A Streptomycetaceae protein of the SCP-2 sterol transfer family posed a problem of mixed chemistry. Its mostly helical site placed nonpolar side chains beside arginines, hydroxyls and backbone polar groups, so a binder had to cover greasy surface while accommodating groups that prefer water.

Target sequence: MADSGSELGELDFEQVTPEKFAQLVKRTPAKEITALMRGELRARVLSEVFSRMERQFRPENAGSLNAVIRWEVTGESTATWETSIADGTCTAREGAHAANPRVTLTMGDADFLKLVSGNGSPVTMFMTRKVRIAGDIGVASGLTRLFDIPKG

Starting design, a 90-residue minibinder: SKEENREEVKLIADFLTKEVNKAEAKDEPLDPERLLEALKFLYYFAKGGYGDEVVNLIKDYIKEVEIIKNDPKKLYSSLKAFLKKVYKLI

All structures and binding effects here were computed rather than measured, and may be mistaken.

At the start, binder helix 2 laid E37, F41, Y44 and F45 across the site, helix 1 added I12 and F15, and binder E4 and D31 formed salt bridges with target R145 and R129, respectively. Throughout, residues numbered above 120 are the target's and the rest are the binder's.

## Mutant 1: F41->Q

Binder F41, on helix 2, rested against target V123, F126, I133 and I137. With glutamine there, the mutant ranked lower than the start, which remained the working design. No reliable pose emerged, probably because a polar amide was a poor match for this hydrophobic patch.

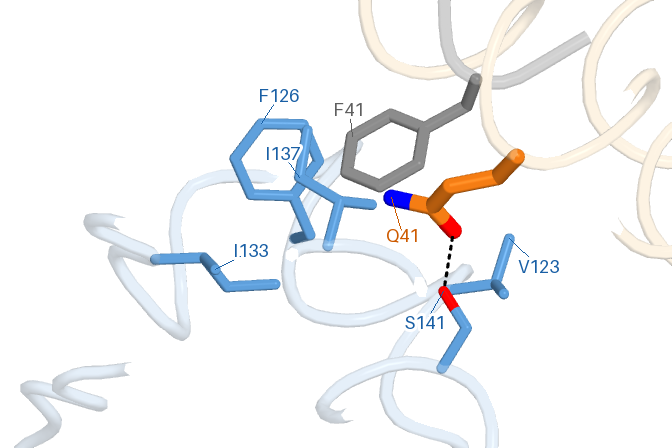
F41->Q, with the old side chain gray, the new one orange, and target V123, F126, I133 and I137 blue. These views use one predicted model apiece and draw its polar contacts as dashes; the description keeps to bonds found in a majority of the models.

## Mutant 2: E8->Y

Tyrosine replaced E8, a helix 1 residue that only grazed target V123. The ranking hardly moved, and E8 stayed. The ring did lie against V123, but this apparently peripheral contact added little.

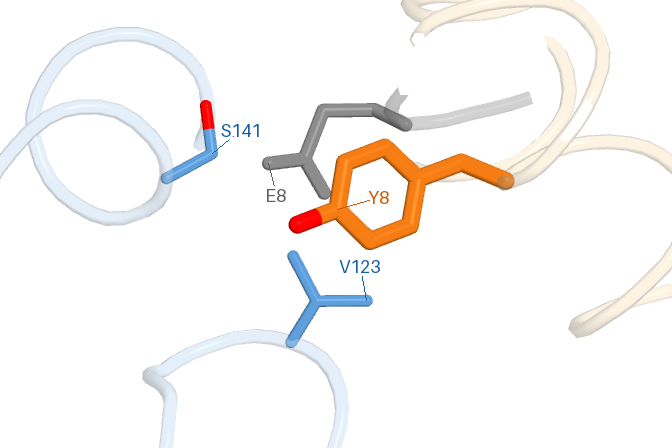
E8->Y beside target V123 and S141.

## Mutant 3: D31->P/R34->E

Loop residue D31 paired with target R129. R34, on helix 2, hydrogen-bonded to the M127 backbone and touched both M127 and the like-charged R129. The double mutant ranked lower and could not be placed with confidence. Glutamate might have complemented R129, but losing the existing salt bridge or the hydrogen-bond donor may have mattered more.

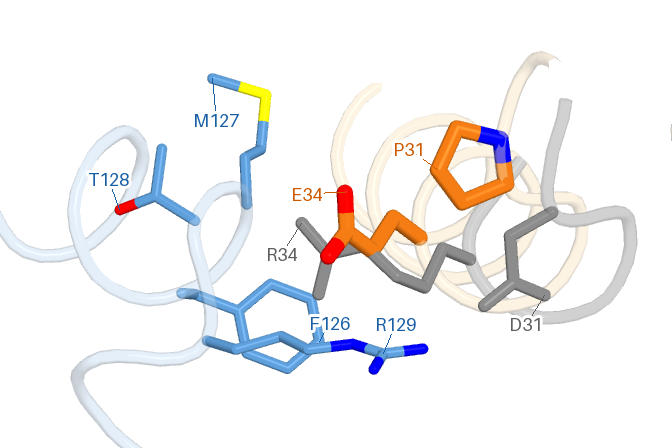
D31->P/R34->E near target F126, M127, T128 and R129.

## Mutant 4: E8->R/R34->E

Charges were reversed at E8, which brushed target V123, and R34, which bonded to the M127 backbone. This pair ranked lower, with no dependable pose. D31 was intact here, so suspicion fell on glutamate's inability to donate a hydrogen bond, although E8->R could have contributed.

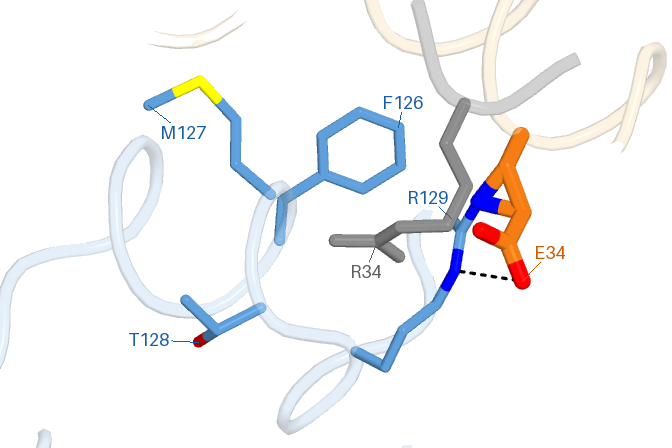
R34->E near target F126, M127, T128 and R129.

## Mutant 5: F41->E

Glutamate took the place of the ring that met target V123, F126, I133 and I137. The result ranked lower. Its pose was uncertain, but burying a carboxylate among nonpolar side chains would likely strip away its water without compensation.

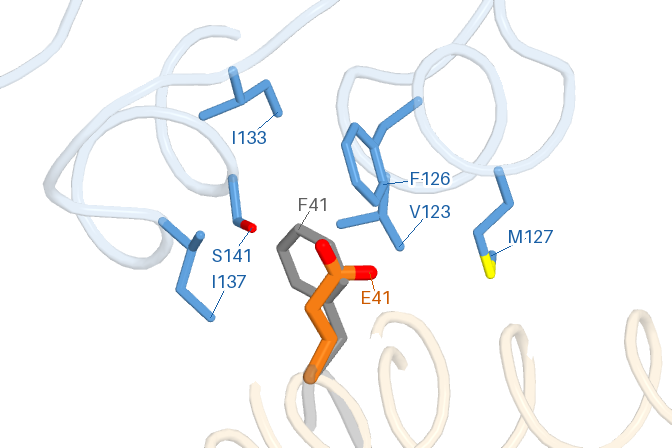
F41->E laid onto the earlier design's pose, with target V123, F126, I133 and I137.

## Mutant 6: Y44->M

Y44 on helix 2, lying over target I137 and G138, became methionine. The mutant ranked about level with the working design, so tyrosine was retained. Methionine merely skimmed G138, and the contacts did not explain why that loss cost so little.

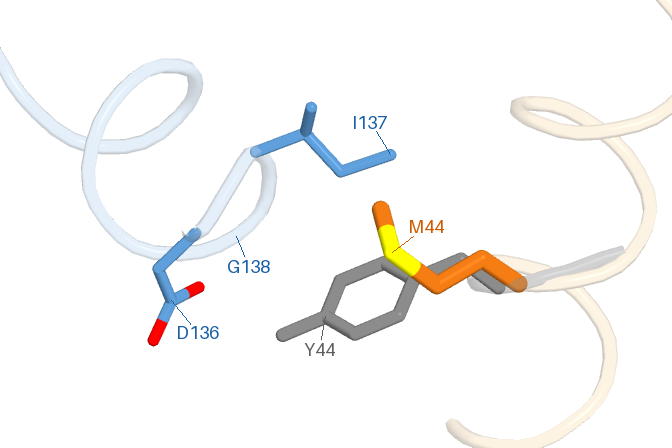
Y44->M beside target D136, I137 and G138.

## Mutant 7: E37->D/F41->D

Aspartates replaced E37, which touched target F126, and F41, which covered the hydrophobic patch. The design ranked lower and gave no trustworthy pose. A short, charged residue at 41 was the likelier cause, given the earlier polar substitutions there, but the mutations were not separated.

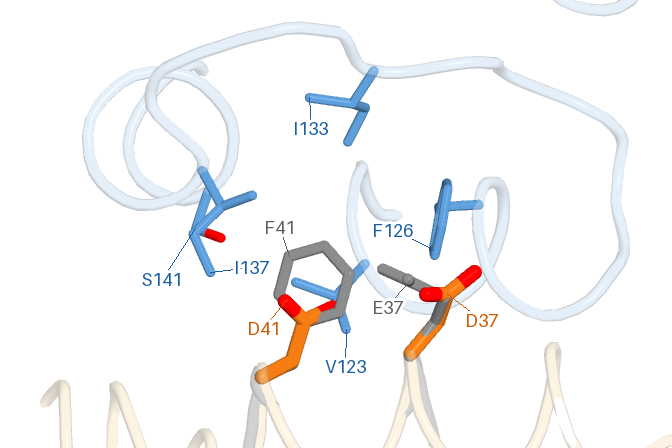
E37->D/F41->D laid onto the earlier design's pose, with target V123, F126, I133 and I137.

## Mutant 8: F15->Y/R34->D

F15 on helix 1 leaned on target M127 and T128, while R34 bonded to the M127 backbone. Changed together, they gave a mutant that ranked lower, with an unresolved placement. Acid at 34 again looked unfavorable, though it had always come with another mutation.

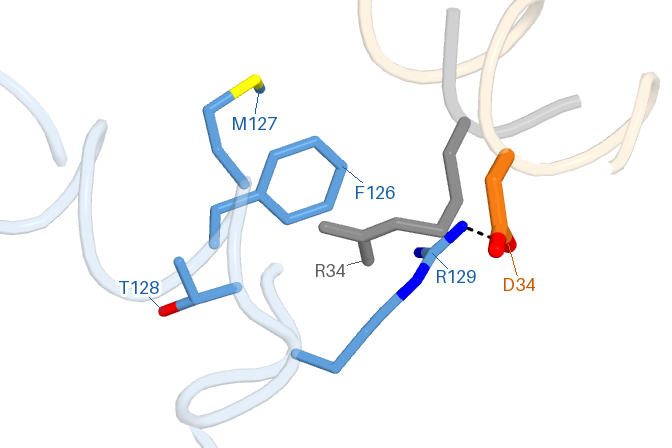
R34->D near target F126, M127, T128 and R129.

## Mutant 9: E37->Q

E37, on helix 2 against target F126, was exchanged for its amide counterpart. This mutant ranked far higher and became the working design.

Q37 kept F126, reached I137 and hydrogen-bonded to the backbone of I133, in a target strand. Elsewhere, binder R34 gained contact with F126 and F41 with P122, while I12 left M127. Glutamine has nearly glutamate's shape but is neutral and can donate a hydrogen bond, so it probably satisfied the strand backbone while costing less to bury.

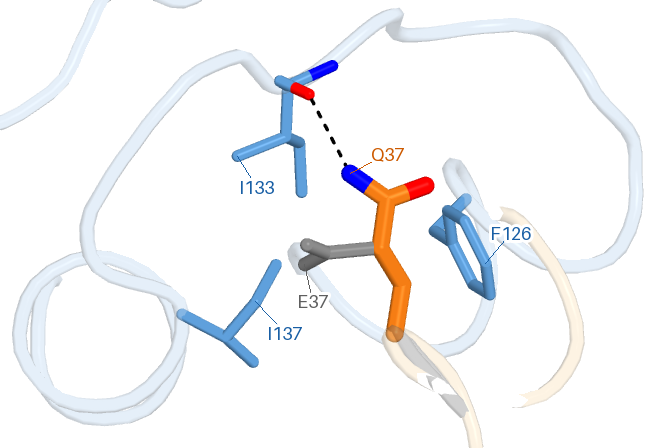
E37->Q with the old binder laid onto the new pose, beside target F126, I133 and I137.

## Mutant 10: Q37->F

Phenylalanine replaced Q37, which touched target F126 and I137 and bonded to the I133 backbone. It ranked far lower, and no convincing pose was found. Despite the nonpolar surroundings, a bulky ring unable to make that hydrogen bond seemed a poor fit.

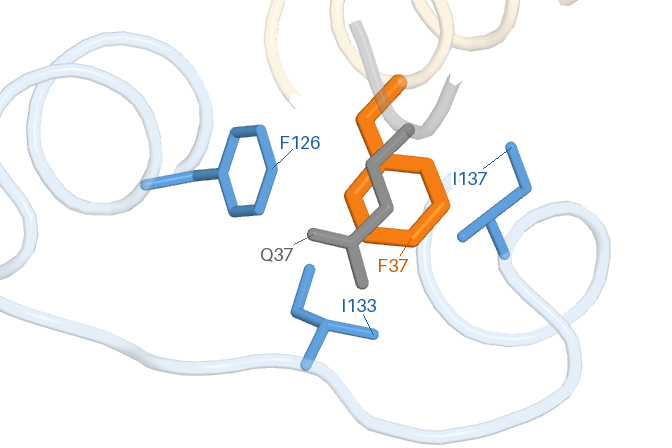
Q37->F beside target F126, I133 and I137.

## Mutant 11: L11->V

L11 on helix 1, in contact with target M127 in the working design, was shortened to valine. The mutant ranked lower. Valine scarcely reached M127, and its weaker preference for helices may have added to the cost.

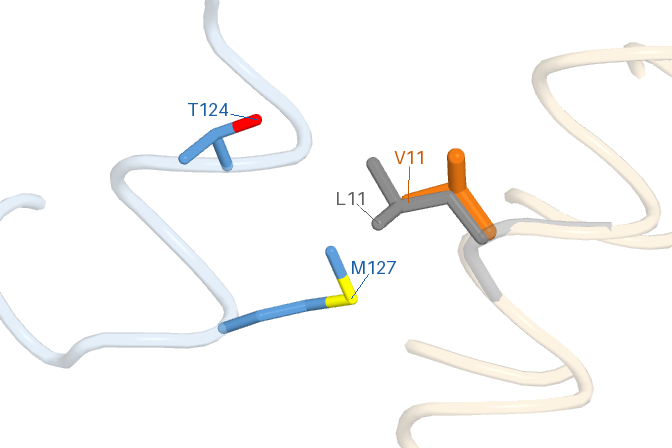
L11->V beside target T124 and M127.

## Mutant 12: A38->K

Lysine was placed at A38, a helix 2 residue in glancing contact with target F126. The rank was essentially unchanged, and alanine stayed. K38 lay against M127, binder I12 regained M127 and F15 met T128. These gains may have been offset as L11 left M127, F41 left P122 and E4 lost a salt bridge to target K151.

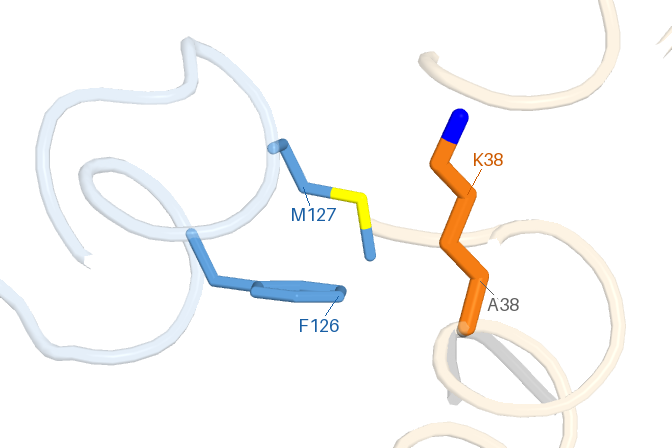
A38->K beside target F126 and M127.

## Mutant 13: F41->M

F41 by now touched target P122, V123, F126, I133, I137 and S141. Methionine ranked higher in its place and joined Q37 in the working design.

M41 covered only V123, F126 and I137. Binder E8 and L11 settled against V123 and F15 against T128, while L11 lost M127 and R34 lost F126. A flexible side chain plausibly kept the hydrophobic character that the polar substitutions lacked while letting the helices seat more comfortably.

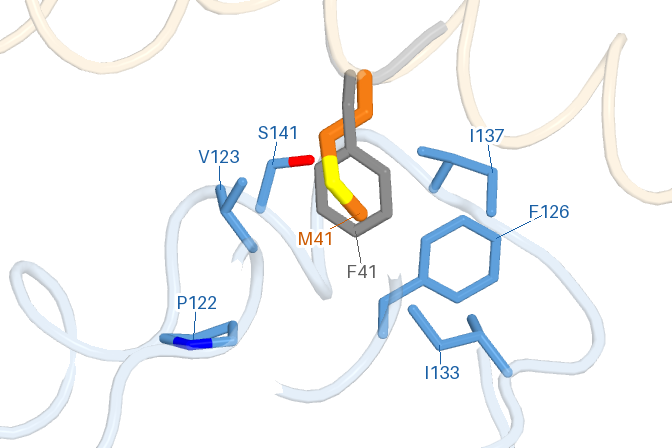
F41->M among target P122, V123, F126, I133, I137 and S141.

## Mutant 14: R34->H/A38->I

R34 was now hydrogen-bonded to the backbones of target F126 and M127 but still lay against the positive R129. A38, a turn along helix 2, touched M127. The double mutant ranked higher, and both mutations were carried forward.

H34 kept the M127 backbone bond and nestled against F126, M127 and R129, while I38 covered F126 and M127. Binder D31 recovered its salt bridge to R129, and I12 touched M127 as L16 withdrew from it. Less charge repulsion and fuller nonpolar packing were both plausible reasons, but neither mutation was tested alone.

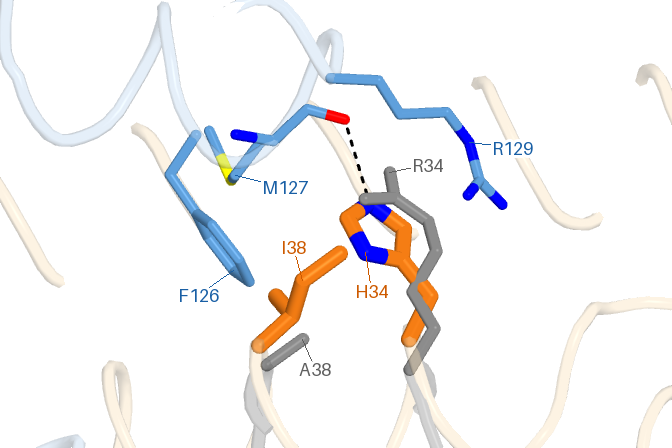
R34->H/A38->I beside target F126, M127 and R129.

## Mutant 15: M41->W

Tryptophan replaced M41 against target V123, F126 and I137. This design ranked far lower. The indole also reached I133, A140 and S141, but binder Q37 lost its I133 hydrogen bond and its I137 contact, and Y44 lost G142. The large ring probably wedged its neighbors away from the target.

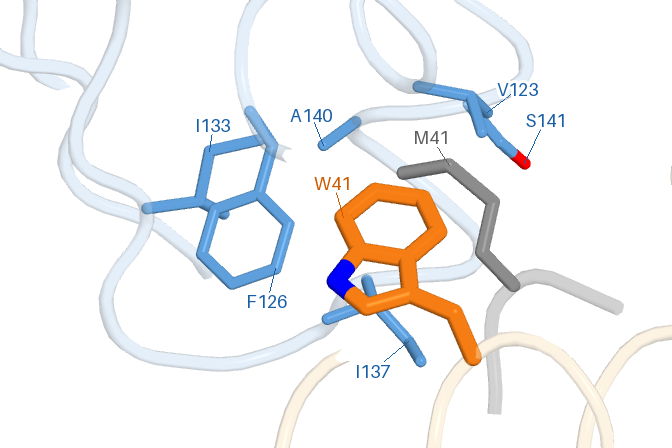
M41->W among target V123, F126, I133, I137, A140 and S141.

## Mutant 16: F15->Y/F45->L

F15 sat against target M127, and F45 on helix 2 against V123 and S141. Mutating both gave a design that ranked lower. Y15 kept its contact and added a hydrogen bond to the M127 backbone, but L45 barely reached V123, and binder Y44 lost S141 and G142. Thinner packing at that end of helix 2 may have outweighed the new bond.

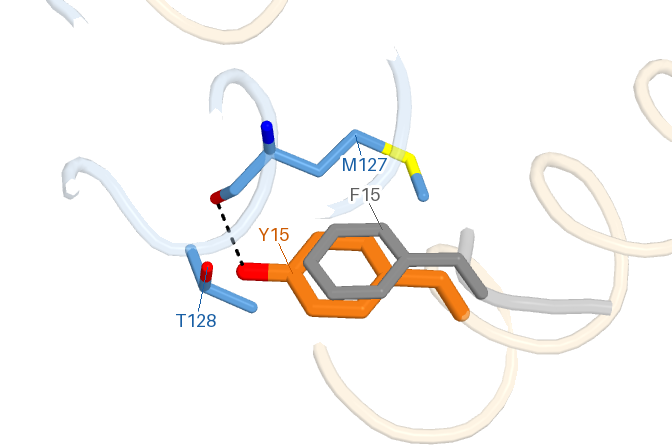
F15->Y beside target M127 and T128.

## Mutant 17: Q37->V/F45->H

Q37 supplied the bond to the target I133 backbone, and F45 covered V123 and S141. The mutant ranked lower and was set aside. V37 still touched F126 and I137 but made no hydrogen bond, while H45 retained only S141. Either loss could have been responsible.

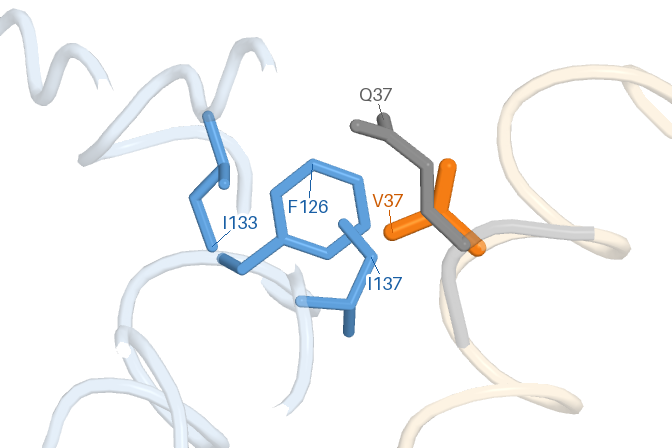
Q37->V beside target F126, I133 and I137.

## The resulting design

The best design carried R34->H/E37->Q/A38->I/F41->M. It ranked far higher than the start, with a confidently predicted interface.

Final sequence: SKEENREEVKLIADFLTKEVNKAEAKDEPLDPEHLLQILKMLYYFAKGGYGDEVVNLIKDYIKEVEIIKNDPKKLYSSLKAFLKKVYKLI

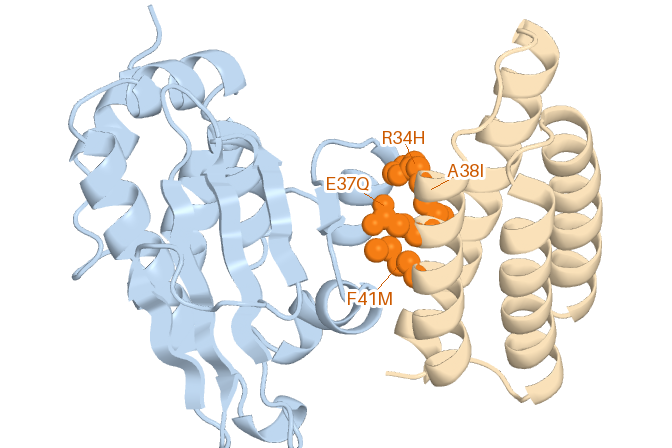
The final complex, with the target pale blue, the binder pale orange and side chains that differ from the start as orange spheres.

## What the target wanted

The predictions favored a helix that covered target V123, F126, M127 and I137 while hydrogen-bonding to nearby backbone. The clearest preferences were a neutral amide at binder position 37, reaching the I133 backbone, and a flexible, medium-sized hydrophobic residue at 41. Histidine at 34 and isoleucine at 38 were favored as a pair, with D31 bridging to target R129. Binder L11, I12, F15 and F45 supplied the surrounding nonpolar packing, while positions 8 and 44 each tolerated a substitution.

The predictions disfavored polar or acidic residues or tryptophan at 41, glutamate or phenylalanine at 37, and a shorter side chain at 11. Acids at 34 and smaller replacements for F45 also looked best avoided, though that evidence came only from double mutants.